The target is NAD(P)H-hydrate dehydratase from Oceanospirillaceae.

Target sequence: MESVAELKPLIFKADVVVIGPGLGKNAWAEQMLREVLTQHKKVVLDADALNLMVEKNLLNPGDAEDWIFTPHPGEASRILDKTIPDLLEDRFQTVLELQSKCGGTVILKGAGSLSTGGSTISLCDKGNPGMAVGGMGDVLSGICGAFMCQGLSAEVAAKMAVYVHAAAADEITAVQGEIGLIPSDLCKVLPRVINKRNE

Starting binder sequence: GKRIAFDDLSKEDQDLLFDLMEDNSDDMREELKKRKGYGSSGEALKTIFEVMKLVWEKIYDQIDDDNKDLKKFVQQLIDGTEELIKQF

This is the structural model for those sequences.
Amino acid sequence: MESVAELKPLIFKADVVVIGPGLGKNAWAEQMLREVLTQHKKVVLDADALNLMVEKNLLNPGDAEDWIFTPHPGEASRILDKTIPDLLEDRFQTVLELQSKCGGTVILKGAGSLSTGGSTISLCDKGNPGMAVGGMGDVLSGICGAFMCQGLSAEVAAKMAVYVHAAAADEITAVQGEIGLIPSDLCKVLPRVINKRNE
Amino acid sequence: GKRIAFDDLSKEDQDLLFDLMEDNSDDMREELKKRKGYGSSGEALKTIFEVMKLVWEKIYDQIDDDNKDLKKFVQQLIDGTEELIKQF
Repeated sequence: MESVAELKPLIFKADVVVIGPGLGKNAWAEQMLREVLTQHKKVVLDADALNLMVEKNLLNPGDAEDWIFTPHPGEASRILDKTIPDLLEDRFQTVLELQSKCGGTVILKGAGSLSTGGSTISLCDKGNPGMAVGGMGDVLSGICGAFMCQGLSAEVAAKMAVYVHAAAADEITAVQGEIGLIPSDLCKVLPRVINKRNE
Repeated sequence: GKRIAFDDLSKEDQDLLFDLMEDNSDDMREELKKRKGYGSSGEALKTIFEVMKLVWEKIYDQIDDDNKDLKKFVQQLIDGTEELIKQF
């Protein structure tokens, strides 16, 4: 019904694209992802974009200088081919391994999200365990894209976005059942933003 | 004027901005509590950006008036956040 429109990537002013939420993994989704990866310098990659990049062997750190990757632990498990318990034993080591594999800037979502562009690790110790579950990461991806649209580098945008997202986490989680903030609703908003910002 | 990039700020001002963000995280939580009735993800994102703008304004007021570069950078965040809100 609304799934085709929700597969479209988000293109913000200044050529920023957020892709992954609502994308799916069919041939159309793969074609869209490949187009984004080759045509845009500033990209936020989440959800099925990350899963597709692993499945189709599309991770190339050299391409990712201004990209943000936002895996939750399940997505990180697939990127690194490690179990979630192993990843969580040392999340600082994990976020560095993720950055090495992906390039660019990586946010490892969790109760205390970590971000790194490769040199230093930023920890936001605010938030709740619900932040590590899929679906809630779509809000983080949108915030990342918004900050990059304002001209911030991927690393700075990611660090700020984690703080904003963590500050909102308890309230977003507390009202989830009351307001219907779900991934499909977020995807509807994101495609409309692309249509207004498209060249 | 000319826009100030984050990297143009001194390291001390970069650190101060993040300290102020952390110091105001409770205010962000309280402002979100005042807002109910999210009907869609678009309303939720718009609400988050509206609260972000309020928090940037509070941070702006907490910066020493003599620190013109950081105040100008935060004003840019306020203006940019307002433009984002208009898209929803």

All structures and binding effects described here come from computed models of the complex, not from measurements.

The first candidate carries the binder mutations Phe18Leu/Ser40Trp/Met52Val. Phe18, in helix 1, lies against target Lys159, Met160 and Tyr163. Ser40, in a loop, grazes target Asp185, and Met52, in helix 2, meets target Phe147 and Val164. Predicted binding is weaker. The binder shifts, leaving Leu18 with target Val156 instead, while Val52 keeps the methionine's partners. Trp40 finds a patch including target Met136, Val139 and Ile172, and makes backbone hydrogen bonds there. These gains may not repay the loss of the phenylalanine's packing.

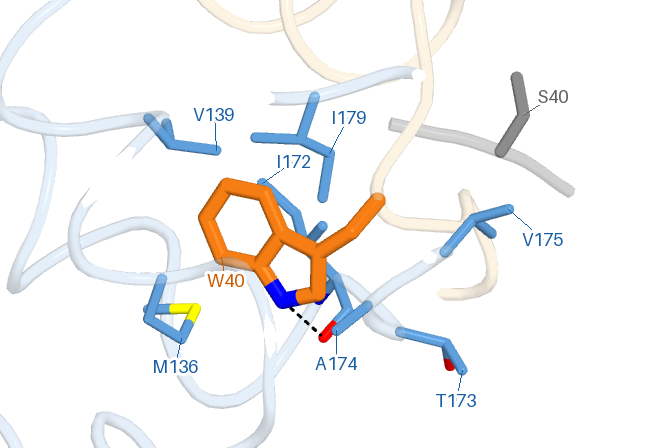
Ser40Trp near target Met136, Val139 and Ile172, with the old binder overlaid on the new pose, the old side chain gray, the new one orange and target residues blue. Dashes in these pictures mark polar contacts in a single prediction; some don't hold up in repeat predictions, and the text doesn't count them.

In Arg3Ser/Phe18Leu/Glu22Tyr, Phe18 changes along with two charged residues. Arg3, in the N-terminal loop, hydrogen-bonds to the backbone of target Gln150. Glu22, in helix 1, touches target Tyr163 and sits near the like charge of target Asp125. This candidate is a poorer predicted binder. Ser3 has no lasting contact, Tyr22 stays on Tyr163, and Leu18 retains only target Met160. Leucine again covers less than the aromatic ring did, though the lost hydrogen bond could also matter.

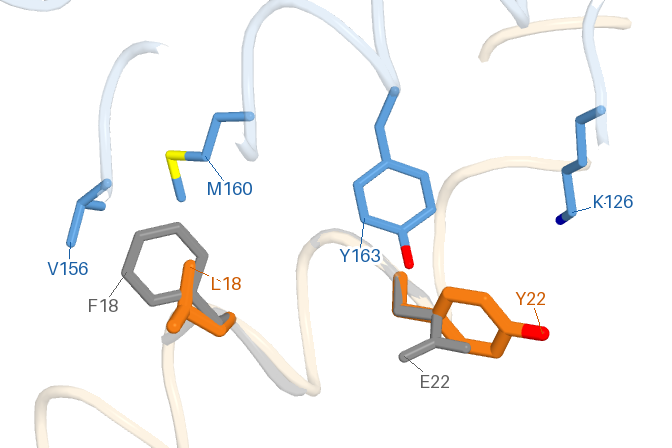
Glu22Tyr and Phe18Leu beside target Met160 and Tyr163, with the old binder overlaid on the new pose.

Tyr38Lys replaces a ring that rests on target Val175 from the loop between helices 1 and 2. The mutation is predicted to be harmless, though it brings no gain and is not kept. Lys38 makes no consistent contact, which suggests that the tyrosine's packing contributes little.

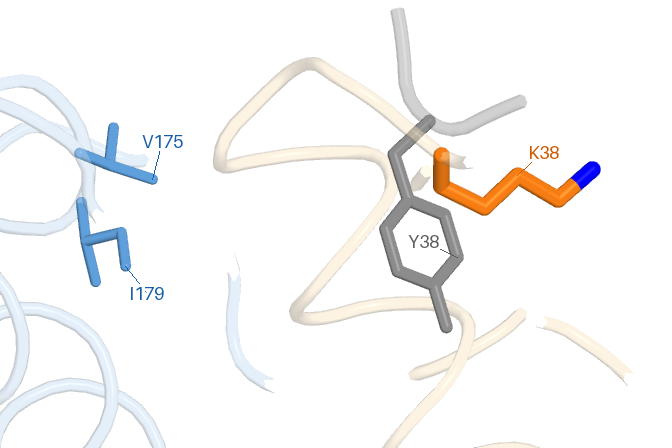
Tyr38Lys near target Val175 and Ile179.

Next comes Ser41Asp/Leu77Phe/Phe88Tyr. Ser41, in helix 2, touches target Leu186, Leu77 in helix 3 brushes target Gln150, and the terminal Phe88 has no regular partner. Together the mutations are expected to hurt. Phe77 reaches target Phe147, Gln150 and Leu152, and Tyr88 just reaches target Val189, but Asp41 sits close to target Asp185. Repulsion between the carboxylates is a plausible cost, as is the loss of binder Leu45's contact with Leu186.

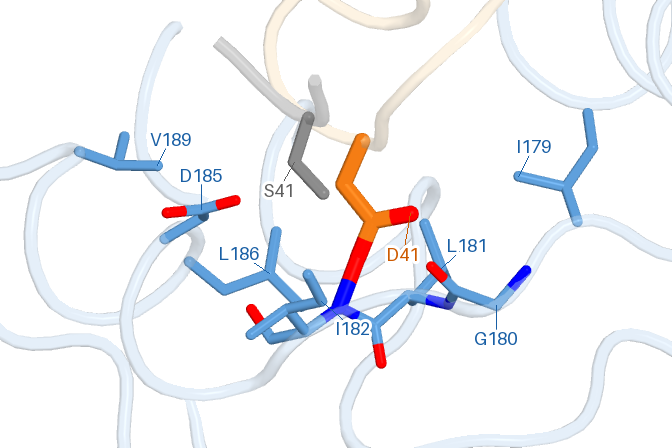
Ser41Asp near target Asp185 and Leu186.

Phe18Ile/Gly39Lys/Gln87Arg alters the ring lying on target Met160 and its neighbours, a loop glycine that skims target Ile179, and a helix 3 glutamine with no stable contact. Predicted binding weakens. The binder moves, and Ile18 meets only target Val156. Lys39 grazes target Gln176, while Arg87 hydrogen-bonds to the backbone of target Lys188. Every candidate lacking Phe18 has now fallen behind, which points toward the ring, although it has never been changed alone.

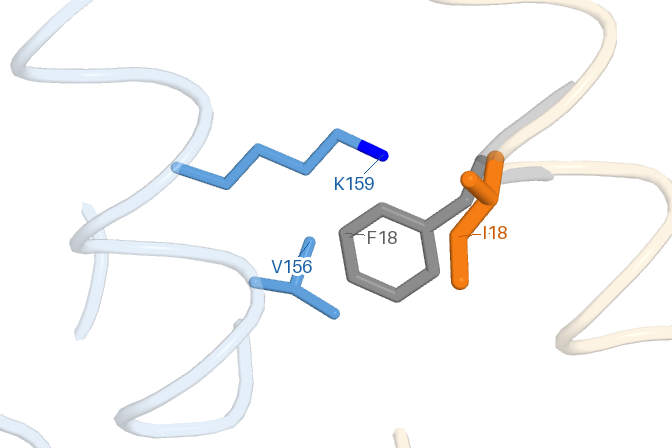
Phe18Ile near target Val156 and Lys159, with the old binder overlaid on the new pose.

Leu32Ile/Phe73Leu/Leu77Tyr changes three hydrophobic residues. Leu32, in helix 1, sits on target Ala168. In helix 3, Phe73 contacts target Leu152 and Leu77 lightly touches target Gln150. Predicted binding is far weaker. The model cannot place the binder reliably, so there are no new contacts to interpret and the responsible mutation is unknown.

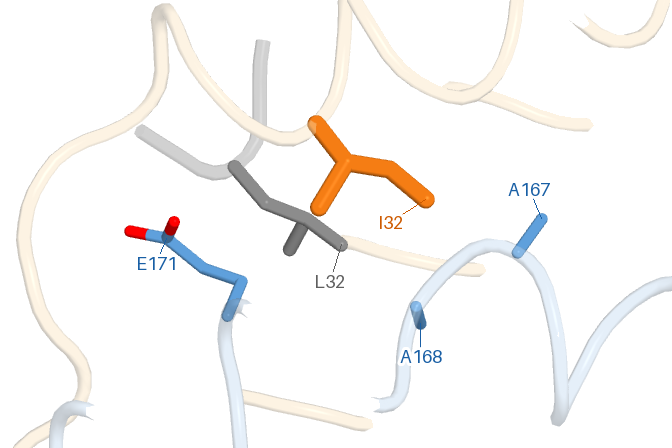
Leu32Ile with target Ala167, Ala168 and Glu171.

The candidate Phe6Ala/Arg29Gly/Tyr38Ile makes three side chains smaller. Phe6, in the N-terminal loop, covers target Val156 and Met160. Arg29, in helix 1, makes glancing contact with target Lys126, Ala167 and Asp170, and Tyr38 rests on target Val175. The combination is predicted to be harmful. Ile38 moves to target Ile179, Gly29 hardly reaches Ala167, and both Ala6 and binder Leu17 lose Met160. Thinner packing around that methionine may be the cause, and glycine could also destabilize the helix.

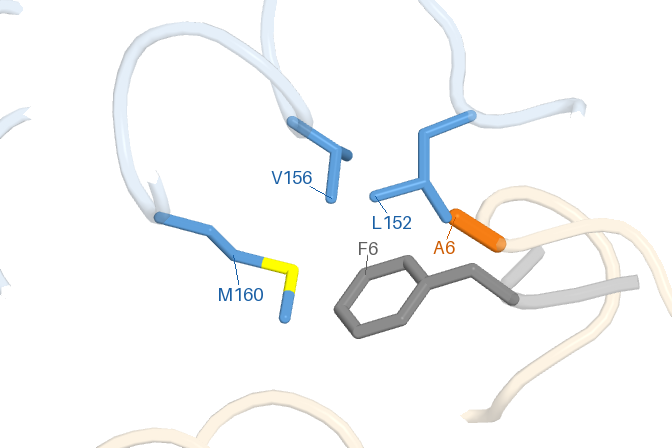
Phe6Ala beside target Leu152, Val156 and Met160.

Glu22Leu tests the glutamate that touches target Tyr163 near target Asp125. Predicted binding is about the same, and the parent sequence stays. Leu22 keeps the tyrosine contact and removes the pairing of like charges, so that repulsion is probably no great burden.

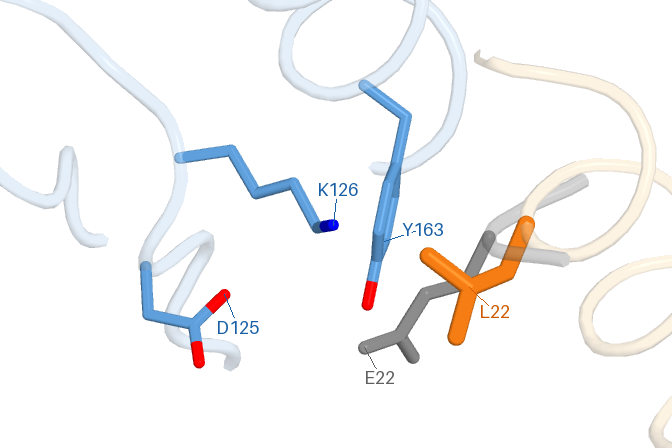
Glu22Leu near target Asp125, Lys126 and Tyr163.

With Ser25Ile, the change falls on a helix 1 serine that only just reaches target Lys126 and Ala167. Predicted binding is stronger, and this candidate becomes the parent sequence. Ile25 settles against both residues, although binder Leu45 loses target Leu186. An alanine methyl group and the hydrocarbon stem of a lysine both offer nonpolar surface, and isoleucine probably fills space that serine left open. Because the mutation stands alone, the gain can be assigned to it.

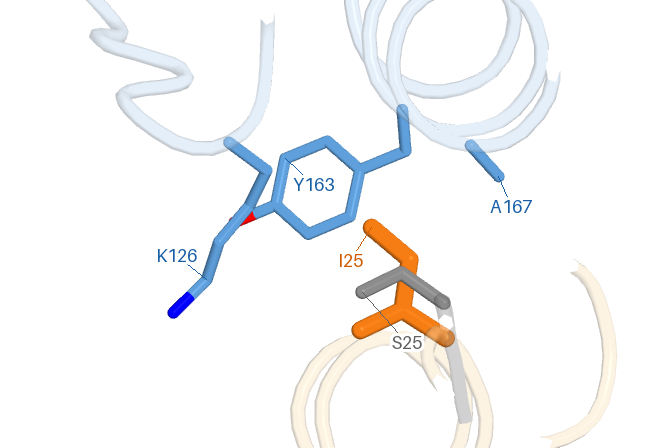
Ser25Ile among target Lys126, Tyr163 and Ala167.

Gly42Ala/Ile48Thr/Leu84Gln is built on this new parent. In helix 2, Gly42 has no persistent contact, while Ile48 touches target Ile143, Ala168 and Ile172. Leu84, in helix 3, meets target Ala146. The set is predicted to be neutral and is not adopted. Ala42 remains free, Gln84 keeps Ala146, and Thr48 keeps only Ala168. Binder Tyr38 and Phe49 pick up Ile172 and Ile143 respectively, perhaps compensating for the smaller threonine.

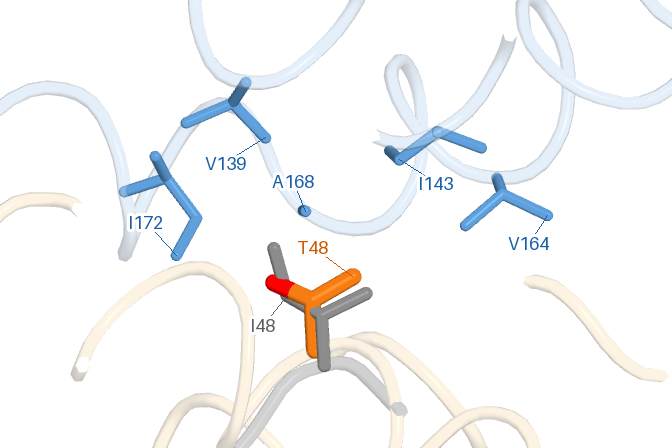
Ile48Thr near target Ile143, Ala168 and Ile172.

In Leu32Met/Gly80Ile/Phe88Met, the leucine now lies against target Ala168 and Glu171. Gly80, in helix 3, skims target Gln150, and Phe88 is unengaged. The result is a much poorer predicted binder. Met32 keeps the leucine's partners, Ile80 presses on Gln150, and Met88 grazes target Val189, while binder Leu84 loses target Ala146. Extra bulk at position 80 might hold helix 3 away, but the contacts do not explain so large a drop.

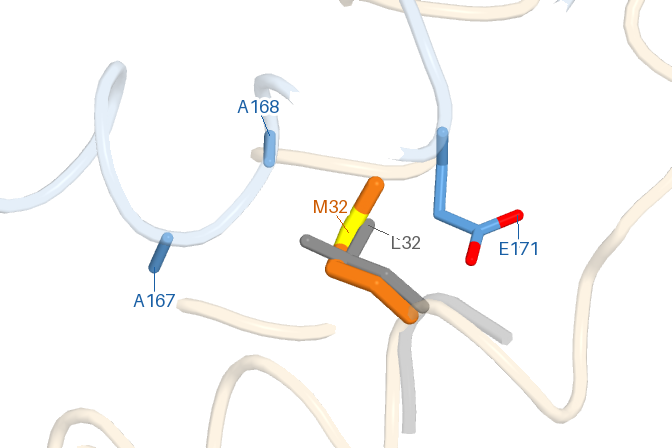
Leu32Met beside target Ala167, Ala168 and Glu171.

Lys33Arg/Lys36Pro/Gly39Lys involves helix 1 and the following loop. Lys33 touches target Glu171, whereas Lys36 and Gly39 have no dependable contacts in this parent. The mutations are predicted to be helpful, and all three pass into the parent sequence. Arg33 forms a salt bridge with Glu171, Pro36 brushes target Val175, and Lys39 stays free. Arginine's broad guanidinium group pairs well with a carboxylate, and proline may stiffen the loop, but their contributions cannot be separated here.

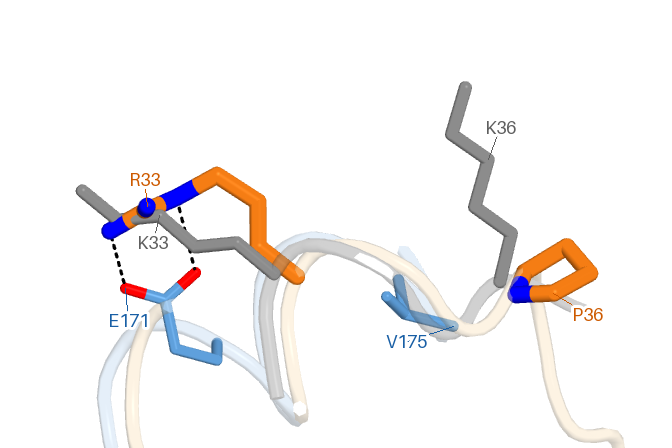
Lys33Arg and Lys36Pro near target Glu171 and Val175.

Arg29Glu reverses the charge of a residue that now hydrogen-bonds to the backbone of target Lys126 and lies along target Ala167 and Glu171. This mutation is expected to hurt. Glu29 and binder Asp26 form salt bridges with Lys126, but Glu29 also approaches target Asp170. Binder Glu22 loses the salt bridge it had acquired with Lys126, and binder Arg33 loses its bridge to Glu171. An acid seems ill suited to this acidic stretch, even with a lysine nearby.

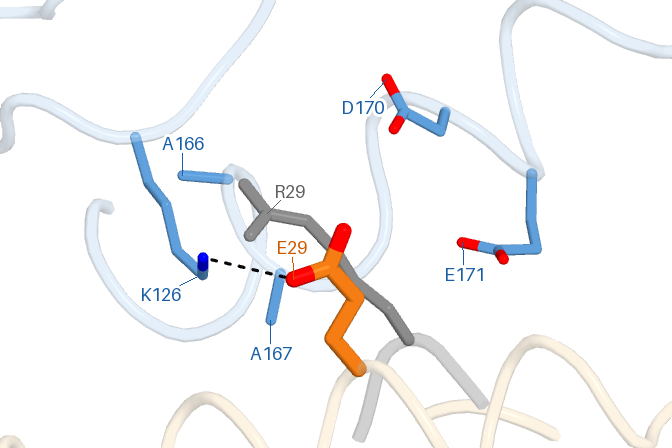
Arg29Glu among target Lys126, Asp170 and Glu171.

Phe6Met/Gly42Tyr/Thr81Arg takes the ring off target Val156 and Met160. It also enlarges Gly42, which grazes target Asp185, and Thr81 in helix 3, which grazes target Gln150. Predicted binding is weaker. Met6 touches target Leu152, Ser153 and Val156 but misses Met160. Tyr42 reaches target Leu181, Arg81 remains marginal, and binder Glu22 and Ile25 both let go of target Lys126. The added contacts apparently fail to offset those lost at Met160 and Lys126.

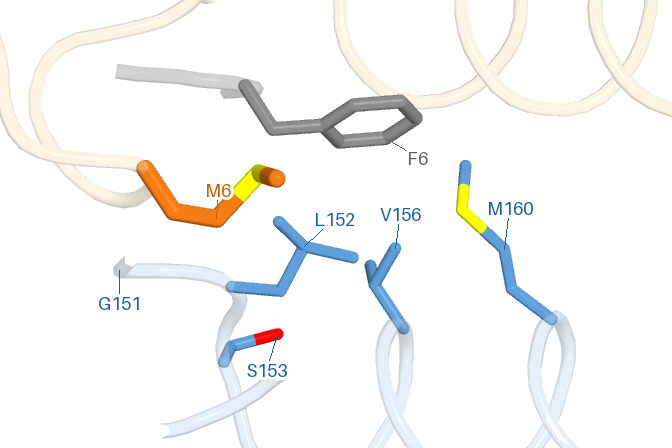
Phe6Met near target Leu152, Val156 and Met160.

Leu84Gln, tested alone, puts a polar side chain where leucine meets target Ala146. It is predicted to be harmless but no improvement, so leucine stays. Gln84 preserves the contact, as it did in the earlier combination, suggesting that this position does not need a strongly hydrophobic residue.

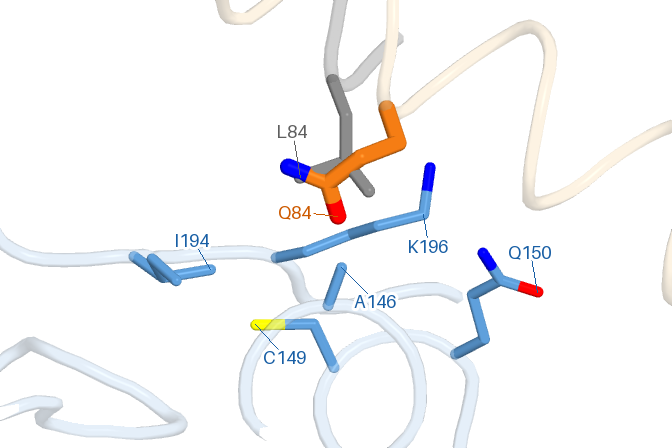
Leu84Gln near target Ala146 and Gln150.

Now consider Glu22Leu/Phe49Tyr/Phe73Leu. In this parent, Glu22 touches target Tyr163 and forms a salt bridge with target Lys126. Phe49, in helix 2, lies on target Ala146, and Phe73 on target Leu152. Predicted binding falls sharply. The binder is displaced, Leu73 loses its contact, and Tyr49 adds a hydrogen bond to the backbone of target Gly142. Binder positions 22, 25 and 29 all lose their interactions with Lys126. Phe73Leu appeared in an earlier large loss, making it a suspect, but the new hydroxyl could also disturb the fit. Glu22Leu was neutral only in a parent without the salt bridge.

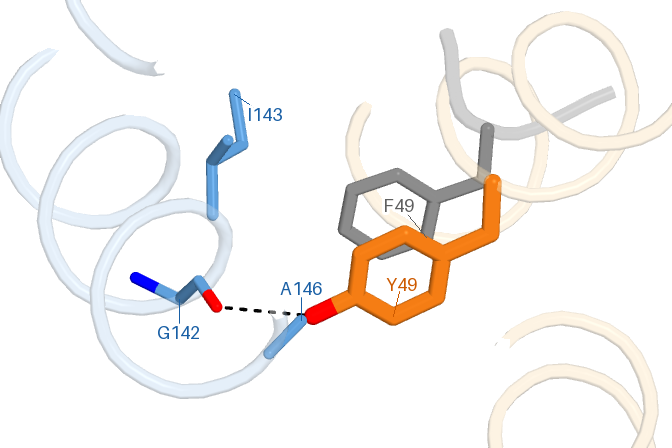
Phe49Tyr beside target Gly142, Ile143 and Ala146.

Phe6Leu/Leu45Gln/Gln87Gly changes the ring over target Val156 and Met160, a helix 2 leucine now resting on target Val139 and Gly142, and the unengaged Gln87. The combination is predicted to be very harmful. Leu6 misses Met160, binder Met52 loses target Phe147, and Gly87 only skims target Pro183. Gln45 hydrogen-bonds to the backbone of Val139 and touches Gly142 and target Leu181. One hydrogen bond may not repay the cost of burying an amide on this nonpolar surface, though the change at position 6 may share the blame.

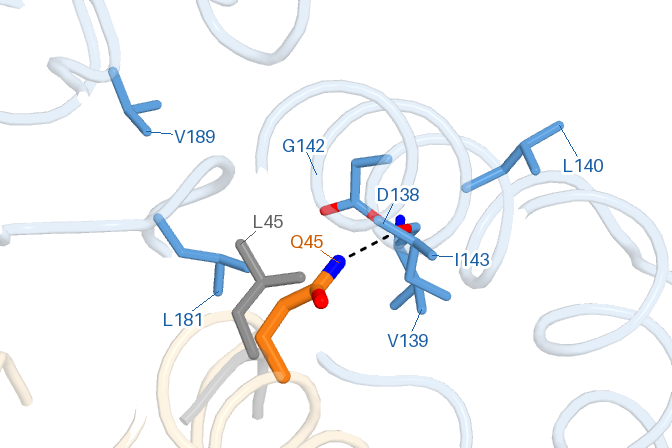
Leu45Gln near target Val139, Gly142 and Leu181.

Arg33Leu replaces the arginine that lies against target Glu171 and pairs with its charge. The candidate is a poorer predicted binder. Leu33 scarcely reaches the glutamate and cannot form a salt bridge. This isolated mutation supports a role for the charge pair, without showing how much of the earlier gain came from exchanging lysine for arginine.

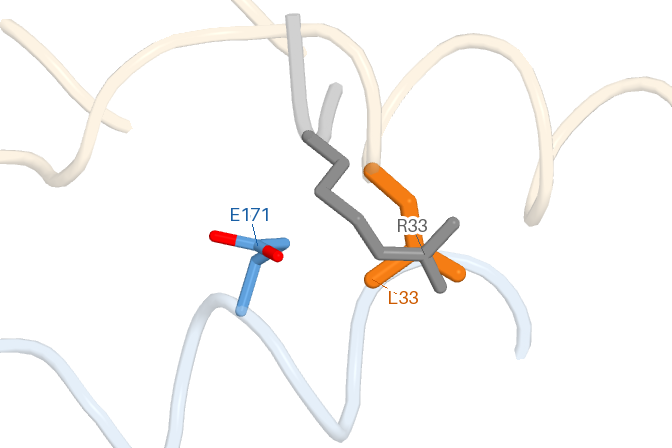
Arg33Leu beside target Glu171.

The best design overall carries Ser25Ile/Lys33Arg/Lys36Pro/Gly39Lys. Its predicted binding is far stronger than that of the starting sequence, and its interface is modelled with confidence.

Final binder sequence: GKRIAFDDLSKEDQDLLFDLMEDNIDDMREELRKRPGYKSSGEALKTIFEVMKLVWEKIYDQIDDDNKDLKKFVQQLIDGTEELIKQF

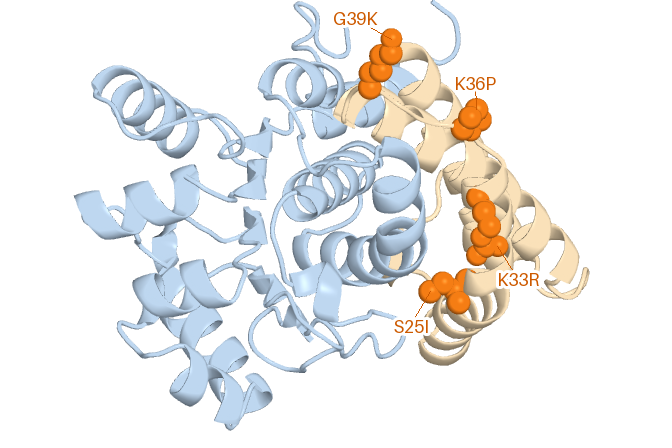
The final complex, with the target pale blue, the binder pale orange and side chains that differ from the start as orange spheres.

Against this target, the predictions favor broad hydrophobic packing with well-placed positive charges beside it. The clearest evidence, from single mutations, supports a nonpolar residue such as isoleucine at binder position 25, against target Lys126 and Ala167, and arginines at 29 and 33, by target Glu171.

Evidence from combined mutations is less certain. It favors keeping binder Phe6 and Phe18 over target Met160, Phe73 on target Leu152 and Phe49 on target Ala146, along with Leu32 on target Ala168 and Leu45 on target Val139 and Gly142. Binder Leu17, Met21, Met28, Met52 and Trp56 complete the modelled packing around target Phe147, Met160 and Val164, although only Met52 was varied. Binder positions 38 and 84 each tolerate a polar replacement, as does 48 in one combination.

The predictions argue against shrinking the aromatic residues over target Met160, making binder position 45 polar, or placing acids near target Asp170 and Asp185. A new hydrogen bond or salt bridge offers little promise when it comes at the expense of existing contacts.